# Side-chain swaps in a minibinder against Streptomyces Syd

The starting design was a helical minibinder of 91 residues, modelled against the Syd protein of Streptomyces.

Target sequence: MTDDENRATLFFYPPVDDADSWHMTFEGLEEALKERFPGALIQTLPTPFREGNFLSFEVLVAEGVGVRGTATIPIEECGCITLKLVTPGEAAPFAQWLRDDFIPSPDLIRFSSEGAMEIGDETHWELPRSGEQAGIEEDLRAHIAYVESI

Starting design: SYYLILIFLIIIYLARYMSRIMEFVKKFKKKPKKKKDNFLLVLAISFFDDEIIDFFDQIFSTDDEDELEEILEKFEKKFEKVIQRFAKKFQ

In silico complex, binder last:
């Protein structure tokens, strides 16, 4: 089985105890994405069923490797960044950038997935606090394997 | 024409699900909030935002009726599974 068949939609969000710690705005995120990923395609669109907007983006995380995602503000002052149908390898460079550059501190990131929501998993998964993309990829792969085992 | 009727039926069908989502959000916002309750709302809203955005993208990317039916069935199944879990949590 190739890695392309091991895809998940991942949600990144702040800790429960620090929901407002990201200070995320769509303008700030758009500027940060364009700085890190030149050529980023970014759109602000109205949300389908509630007031407000969401930010849609597509970036190249490596040569020939595109990642699509969104940013939403589901409740006031609390952001959520979603990567759509990504492999752990595709997600890892983006998650590393979130951890090391965009989010104020590495301990302010939690993640889950669409699959985890479907099985009722309420665990707030953490990224490694430091280290290379390979560690992040390993943890994302472990999450997907856990969700698939249930 | 036939496509207009189909689009109209899809819009009516979605309005039912959007109404249920909005009622869920209203009930959740009216309760006294703890930090863990805010987190559950964040995840629920994020999940439903993602599913509805994807649903619209899929519906408007195809004109195959069998594919449309499959898209609707998958959406309904995911939606019902997740909304029931959140409803139980906040009974």
């Amino acid at each position: 089985m190739t890695d392309d068949e091991n895809r998940a939609t991942l949600f990144f969000y702040p800790p429960v105890d620090d929901a407002d710690s990201w200070h995320m705005t769509f303008e700030g995120l758009e500027e940060a994405l364009k700085e890190r990923f030149p050529g980023a395609l970014i759109q602000t669109l109205p949300t389908p069923f509630r007031e407000g907007n969401f930010l849609s983006f597509e970036v190249l995380v490596a040569e020939g490797v595109g990642v699509r995602g969104t940013a939403t503000i589901p409740i006031e002052e609390c952001g959520c960044i979603t990567l759509k149908l990504v492999t752990p390898g595709e997600a890892a460079p983006f998650a590393q950038w979130l951890r090391d550059d965009f989010i104020p501190s590495p301990d302010l990131i939690r993640f889950s997935s669409e699959g985890a929501m479907e099985i009722g998993d309420e665990t707030h998964w953490e990224l490694p606090r430091s280290g290379e993309q390979a560690g992040i990829e390993e943890d994302l792969r472990a999450h997907i394997a856990y969700v698939e085992s249930i | 024409s036939y496509y207009l009727i189909l689009i109209f039926l899809i819009i009516i069908y979605l309005a039912r699900y959007m109404s249920r989502i909005m009622e869920f959000v209203k009930k959740f916002k009216k309760k006294p909030k703890k930090k863990k309750d805010n987190f559950l709302l964040v995840l629920a809203i994020s999940f439903f935002d993602d599913e509805i955005i994807d649903f619209f993208d899929q519906i408007f990317s195809t004109d195959d009726e069998d594919e449309l039916e499959e898209i609707l069935e998958k959406f309904e199944k995911k939606f019902e599974k997740v909304i029931q879990r959140f409803a139980k949590k906040f009974q």

Helix 3 of the binder lay across the target's strands and adjoining loops, with its acidic residues forming salt bridges to target R50 and K84. Helix 1 rested against target F49, helix 2 reached target V16 and D17, and helix 4 ran beside the target's stretch from E114 to E122.

All structures and effects on binding described here were computed, and none was measured in an experiment. Each design was compared with the working design, the best obtained up to that point. Swaps always refer to binder residues.

## 1. A44→S

In helix 3, binder A44 only grazed target M117. Per the model, A44→S probably lowered affinity sharply, and the starting design was retained. The variant could not be placed reliably, so its contacts were unknown. Serine is more polar than alanine and less favorable in a helix, and either property may have mattered beside a methionine.

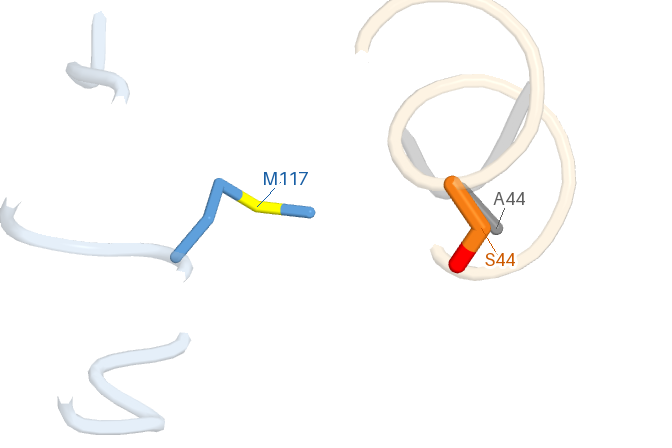
A44→S beside target M117, with the old side chain in gray, the new one in orange and the target in blue. Throughout, dashed lines are the polar contacts of just the one model drawn; the description keeps to bonds found in a majority of the models.

## 2. L40→N, F55→A and E76→K

Binder L40 and F55 in helix 3, and E76 in helix 4, had no consistent contact with the target. When L40→N, F55→A and E76→K were introduced, the predicted complex was tighter, and this became the working design.

N40 lay against target Y13 and hydrogen-bonded to the backbone of target P14, while A55 and K76 remained out of contact. Binder K78 also gained a salt bridge to target E118. An amide suits exposed loop backbone, and the added positive charge may have suited this acidic target, but no swap could be credited individually.

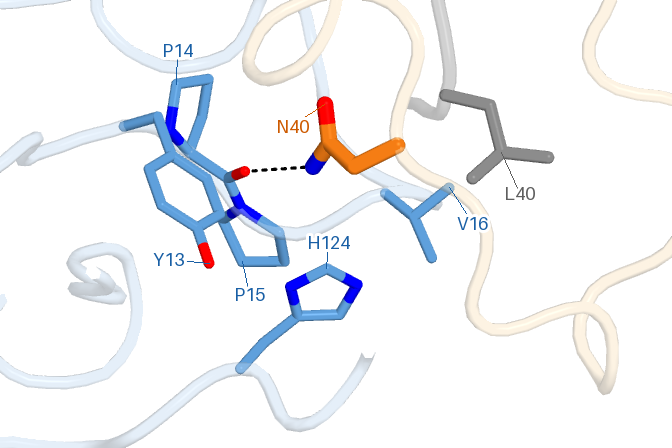
L40→N with target Y13, P14, P15, V16 and H124.

## 3. F39→I, D49→E and F86→W

In helix 3, binder F39 brushed target V16 and H124, and binder D49 touched target T72 and formed a salt bridge with target R50. Binder F86, in helix 4, just reached target M117. Summary for F39→I, D49→E and F86→W: a neutral change in predicted binding, which was not carried forward.

I39 nestled among target Y13, P14, V16 and A19, E49 kept the salt bridge, and W86 rested on target M117. Meanwhile, binder I11, L14 and A15 lost touch with target F49. Gains and losses may have cancelled.

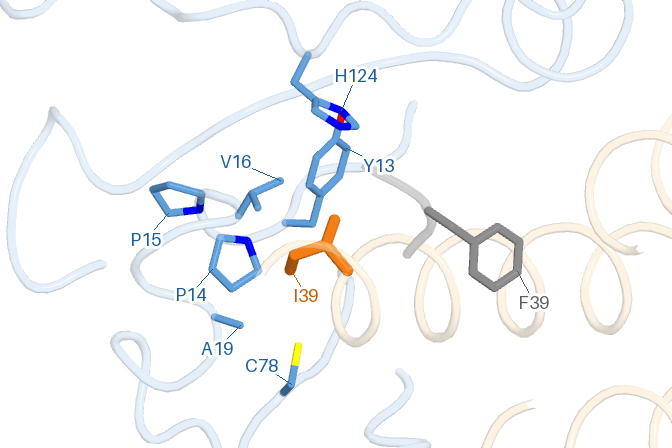
F39→I near target Y13, P14, V16 and A19, with the old binder laid onto the new pose.

## 4. F47→D, D50→W and I52→D

All three positions were in helix 3. Binder F47 contacted target F11, E114, M117 and E118, and binder I52 lay on target P48 and F49. Binder D50 touched target F11 and paired with target K84, though it sat near the like charge of target E114.

Per the model, F47→D, D50→W and I52→D probably weakened binding greatly, and they were discarded. No dependable pose emerged. Two hydrophobic contacts had been replaced by charges, one beside target glutamates, and a salt-bridging residue by a bulky ring. Any of these could have been responsible.

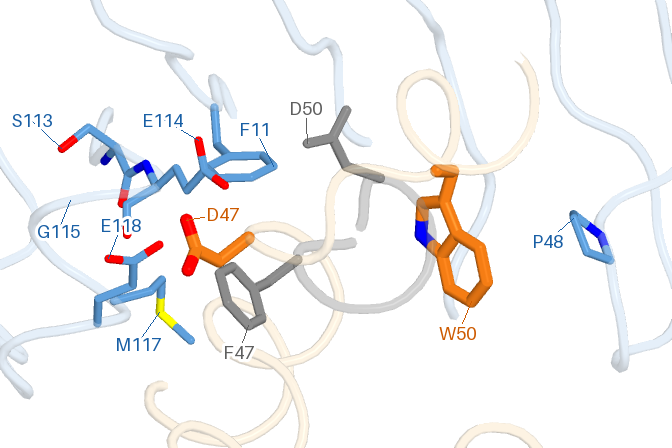
D50→W and F47→D near target F11, E114, M117 and E118, with the variant laid onto the earlier design's pose.

## 5. F90→Y

Binder F90, near the end of helix 4, made no lasting contact with the target. When F90→Y was introduced, the modelled complex was tighter, and the swap joined the working design.

Y90 stayed off the target too. Binder L43 lost contact with target M117, binder D50 left target F11, and binder D37 approached the like charge of target E122. These changes did not explain the gain.

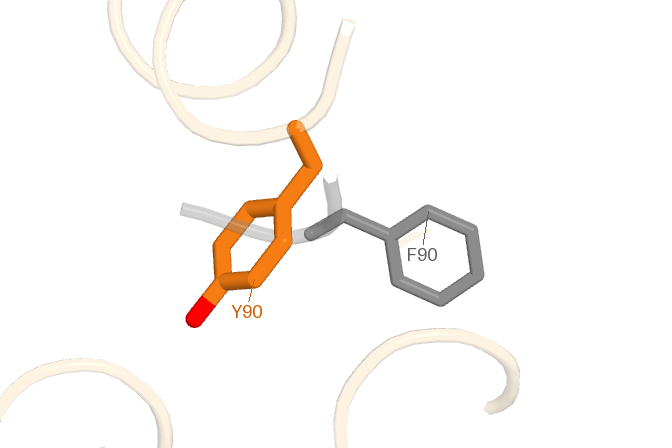
F90→Y, with no target residue close enough to be drawn.

## 6. N40→Q

In the working design, binder N40 in helix 3 now touched target E122 and hydrogen-bonded to target H124. Summary for N40→Q: no appreciable change in predicted affinity, so asparagine stayed.

The longer amide still touched target E122 but lost the hydrogen bond, and binder K35 lost its salt bridge to target D17. Neither interaction therefore seemed essential.

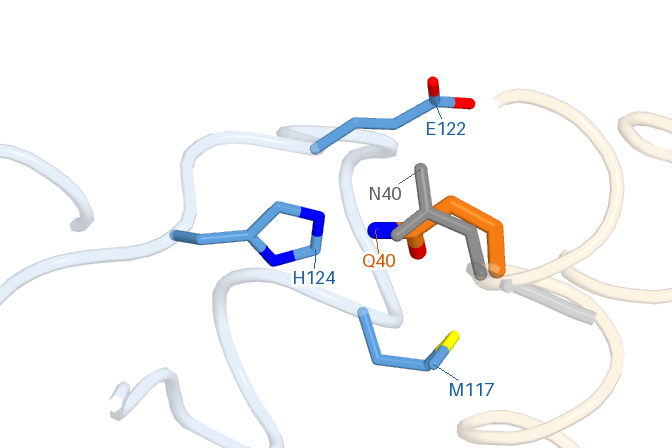
N40→Q with target M117, E122 and H124.

## 7. D49→Y

Binder D49 in helix 3 sat against target R50 and T72, forming a salt bridge with the arginine. Per the model, D49→Y probably reduced affinity substantially, and it was set aside.

Y49 touched target F49 and T72 but could not supply the charge pair. Helix 1 also met target F49 differently, through binder I21 and M22 instead of I11, L14 and A15. The ring may have been too large for the site as well as lacking the charge.

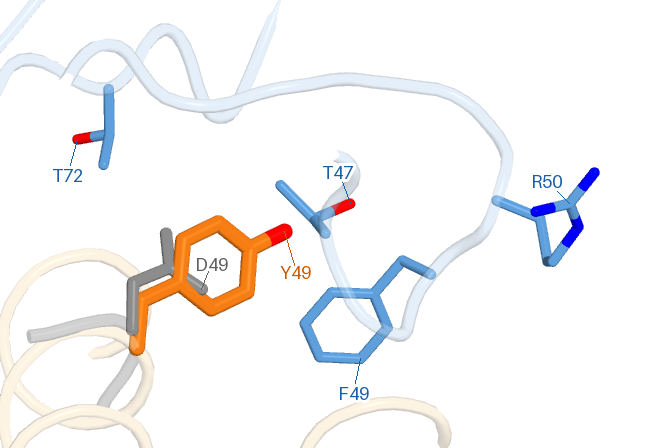
D49→Y among target T47, F49, R50 and T72.

## 8. K81→H

Binder K81 in helix 4 made only slight contact with target E118. When K81→H was introduced, the predicted complex was weaker, and lysine was kept.

H81 lay against target E118 and hydrogen-bonded to its backbone, while binder D49 fitted less closely against target R50. Histidine is mostly uncharged at neutral pH, so the new bond may not have repaid the loss of positive charge near an acidic helix.

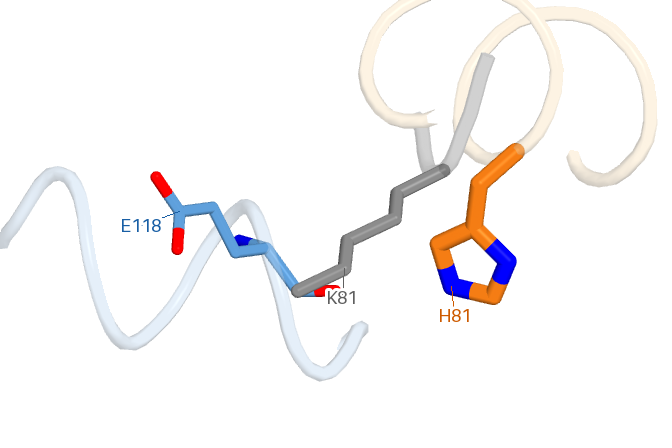
K81→H beside target E118.

## 9. R85→L

Binder R85 in helix 4 hydrogen-bonded to the backbone of target E118 and I119, and touched target I119 and G120. Summary for R85→L: a major setback in predicted binding, and the working design stood.

L85 only skimmed target residues M117 to G120. Arginine can donate hydrogen bonds to the free carbonyls at the end of a target helix, whereas leucine cannot, which probably accounted for the loss.

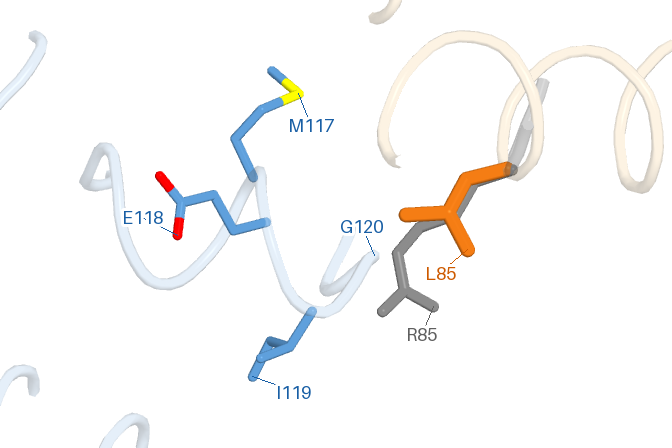
R85→L with target M117, E118, I119 and G120.

## 10. D49→E

Binder D49, which touched target T72 and paired with target R50, was now changed to glutamate on its own. Per the model, D49→E probably caused a large drop in affinity, and it was not adopted.

E49 kept the salt bridge but touched target F49 in place of T72. Binder I11 and L14 lost target F49, and binder M18 lost target R50. Charge alone appeared insufficient, and the extra methylene may have spoiled the fit. The accompanying swaps in design 3 may have offset this cost.

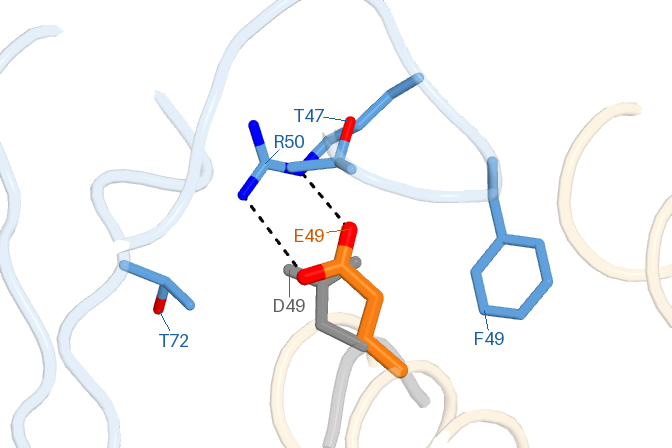
D49→E among target T47, F49, R50 and T72.

## 11. K35→L

Binder K35 in helix 2 touched target V16 and formed a salt bridge with target D17. When K35→L was introduced, the computed complex was tighter, and this variant became the working design.

L35 made only glancing contact with target I75, but neighboring binder K36 took over both the contact with target V16 and the salt bridge. Binder D37 also moved clear of target E122. The benefit plausibly came from this local rearrangement more than from leucine's own contact.

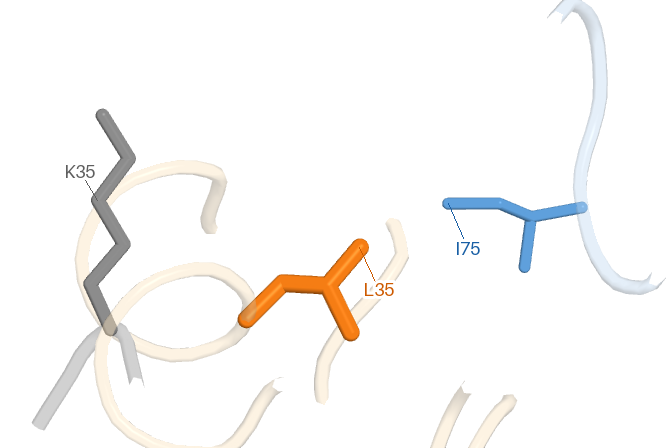
K35→L near target I75, with the old binder laid onto the new pose.

## 12. D49→E with L35 present

Binder D49 still contacted target R50 and T72, with its salt bridge intact. Summary for D49→E in this background: a large setback in predicted affinity, so aspartate remained.

E49 again paired with target R50 and lost T72, this time touching target T47. Binder M22 replaced M18 against the arginine. Helix 1 kept its contacts with target F49, suggesting that the difficulty lay in the local fit of the longer side chain.

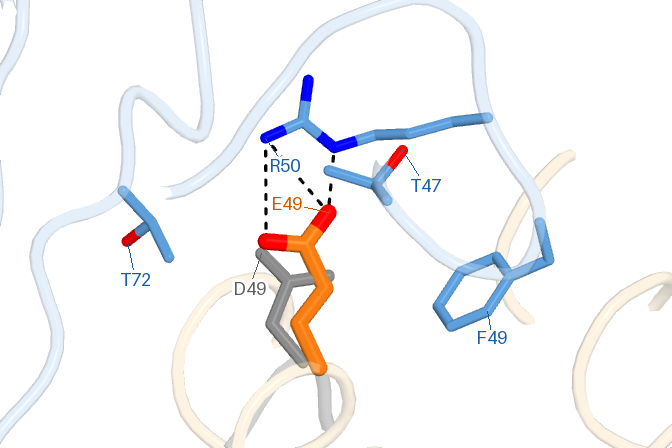
D49→E in the L35 background, with target T47, F49, R50 and T72.

## 13. L43→N, L72→K and I83→R

Binder L43 in helix 3 rested on target Y13, while binder L72 and I83 in helix 4 had no regular target partner. Per the model, L43→N, L72→K and I83→R probably lowered affinity severely, and none was kept.

N43 still touched target Y13, and K72 and R83 made no stable contact. Binder A44 lost target M117, and binder F47 lost target E118. Removing three hydrophobic side chains may have disturbed the interface, the binder's own core, or both.

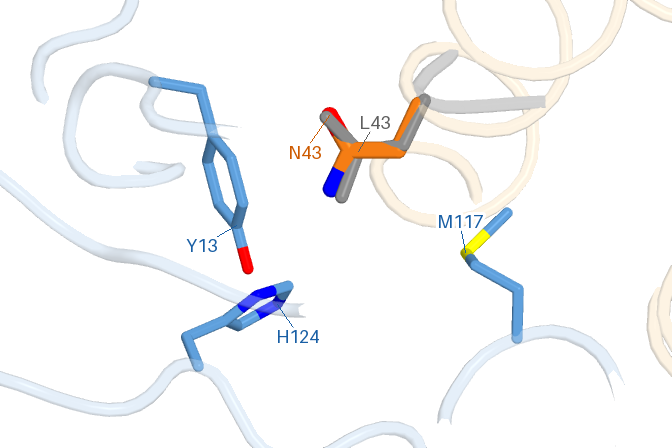
L43→N with target Y13, M117 and H124.

## 14. V25→F

Binder V25 in helix 1 lightly touched target I75. When V25→F was introduced, the modelled complex was weaker, and valine was retained.

F25 made fuller contact with target I75, and binder D50 gained a hydrogen bond to target T70. These additions did not explain the decline, although the larger ring may have crowded its surroundings.

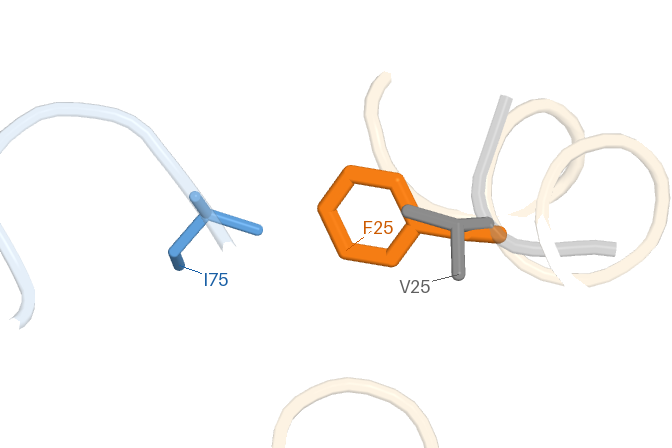
V25→F beside target I75.

## 15. D49→E, D50→L and F56→Y

In helix 3, binder D49 touched target T72 and paired with target R50, binder D50 paired with target K84, and binder F56 lay on target P48 and F49. Summary for D49→E, D50→L and F56→Y: a steep fall in predicted affinity, leaving the working design unchanged.

E49 kept its salt bridge and hydrogen-bonded to target T47 and T72. L50 touched target G69, T70 and K84 without a charge pair, and Y56 lost contact. Binder D57 gained a salt bridge to target R68, but helix 1 shed contacts with target F49 and R50. Since D49→E had been costly alone, the effect of the other swaps remained uncertain.

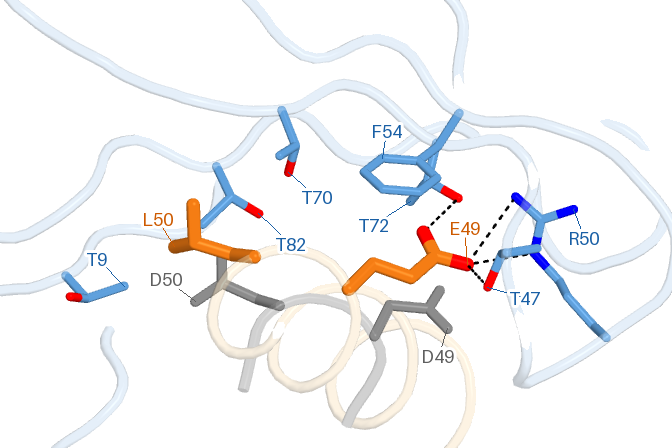
D49→E and D50→L with target T47, R50, F54, T70, T72 and T82.

## 16. L43→M

Binder L43 in helix 3 lay against target Y13. Per the model, L43→M probably weakened binding considerably, and it was not carried forward.

M43 kept that contact and also reached target F11, so lost contacts were not the explanation. Together with design 13, this suggested that leucine's branched, nonpolar shape suited the site better than a flexible or polar replacement.

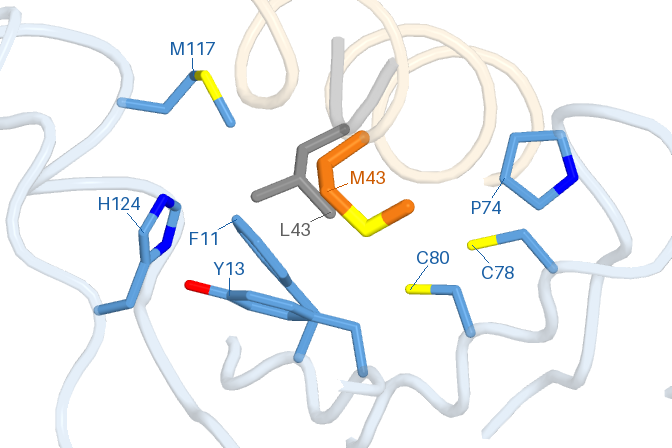
L43→M with target F11, Y13, P74, C78, C80 and M117.

## The final design and what the target favored

Design 11 was the best overall, carrying K35→L, L40→N, F55→A, E76→K and F90→Y. Its interface was modelled with confidence, and it was predicted to bind far better than the starting design.

Final design: SYYLILIFLIIIYLARYMSRIMEFVKKFKKKPKKLKDNFNLVLAISFFDDEIIDAFDQIFSTDDEDELEEILEKFKKKFEKVIQRFAKKYQ

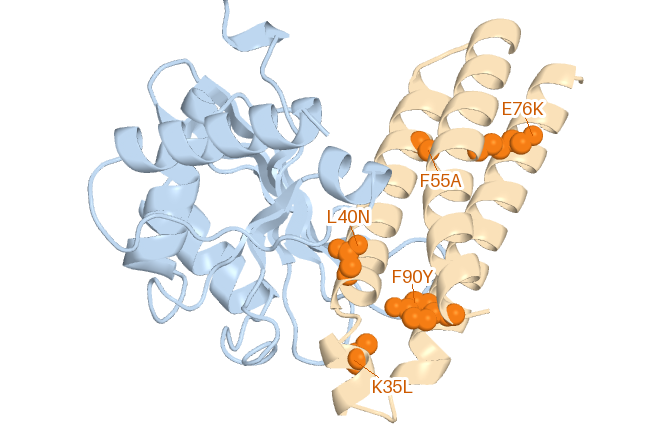
The final complex, with the target in pale blue, the binder in pale orange and the side chains that differ from the start as orange spheres.

The predictions favored a largely hydrophobic helix 3, with binder L43 on target Y13, a small A44 beside target M117, and F47 between target F11 and M117. Binder I52, F56 and helix 1 covered the target's P48 and F49 loop, although F47, I52 and F56 were never varied alone.

Around this surface, the predictions favored a short aspartate at binder position 49 for target R50, with binder D50 and D54 facing target K84. On the acidic side, they favored binder R85 against the backbone near target E118 and a lysine at position 81, alongside salt bridges from binder K78 and K89. Binder position 40 accepted either amide, and position 35 did better as leucine, with K36 meeting target D17.

The predictions argued against enlarging binder D49 or V25, making A44 polar, replacing L43, or removing the positive charge from K81 or R85. Added contacts did not reliably improve predicted binding, and the swaps that were kept all lay at the edge of the interface or away from it.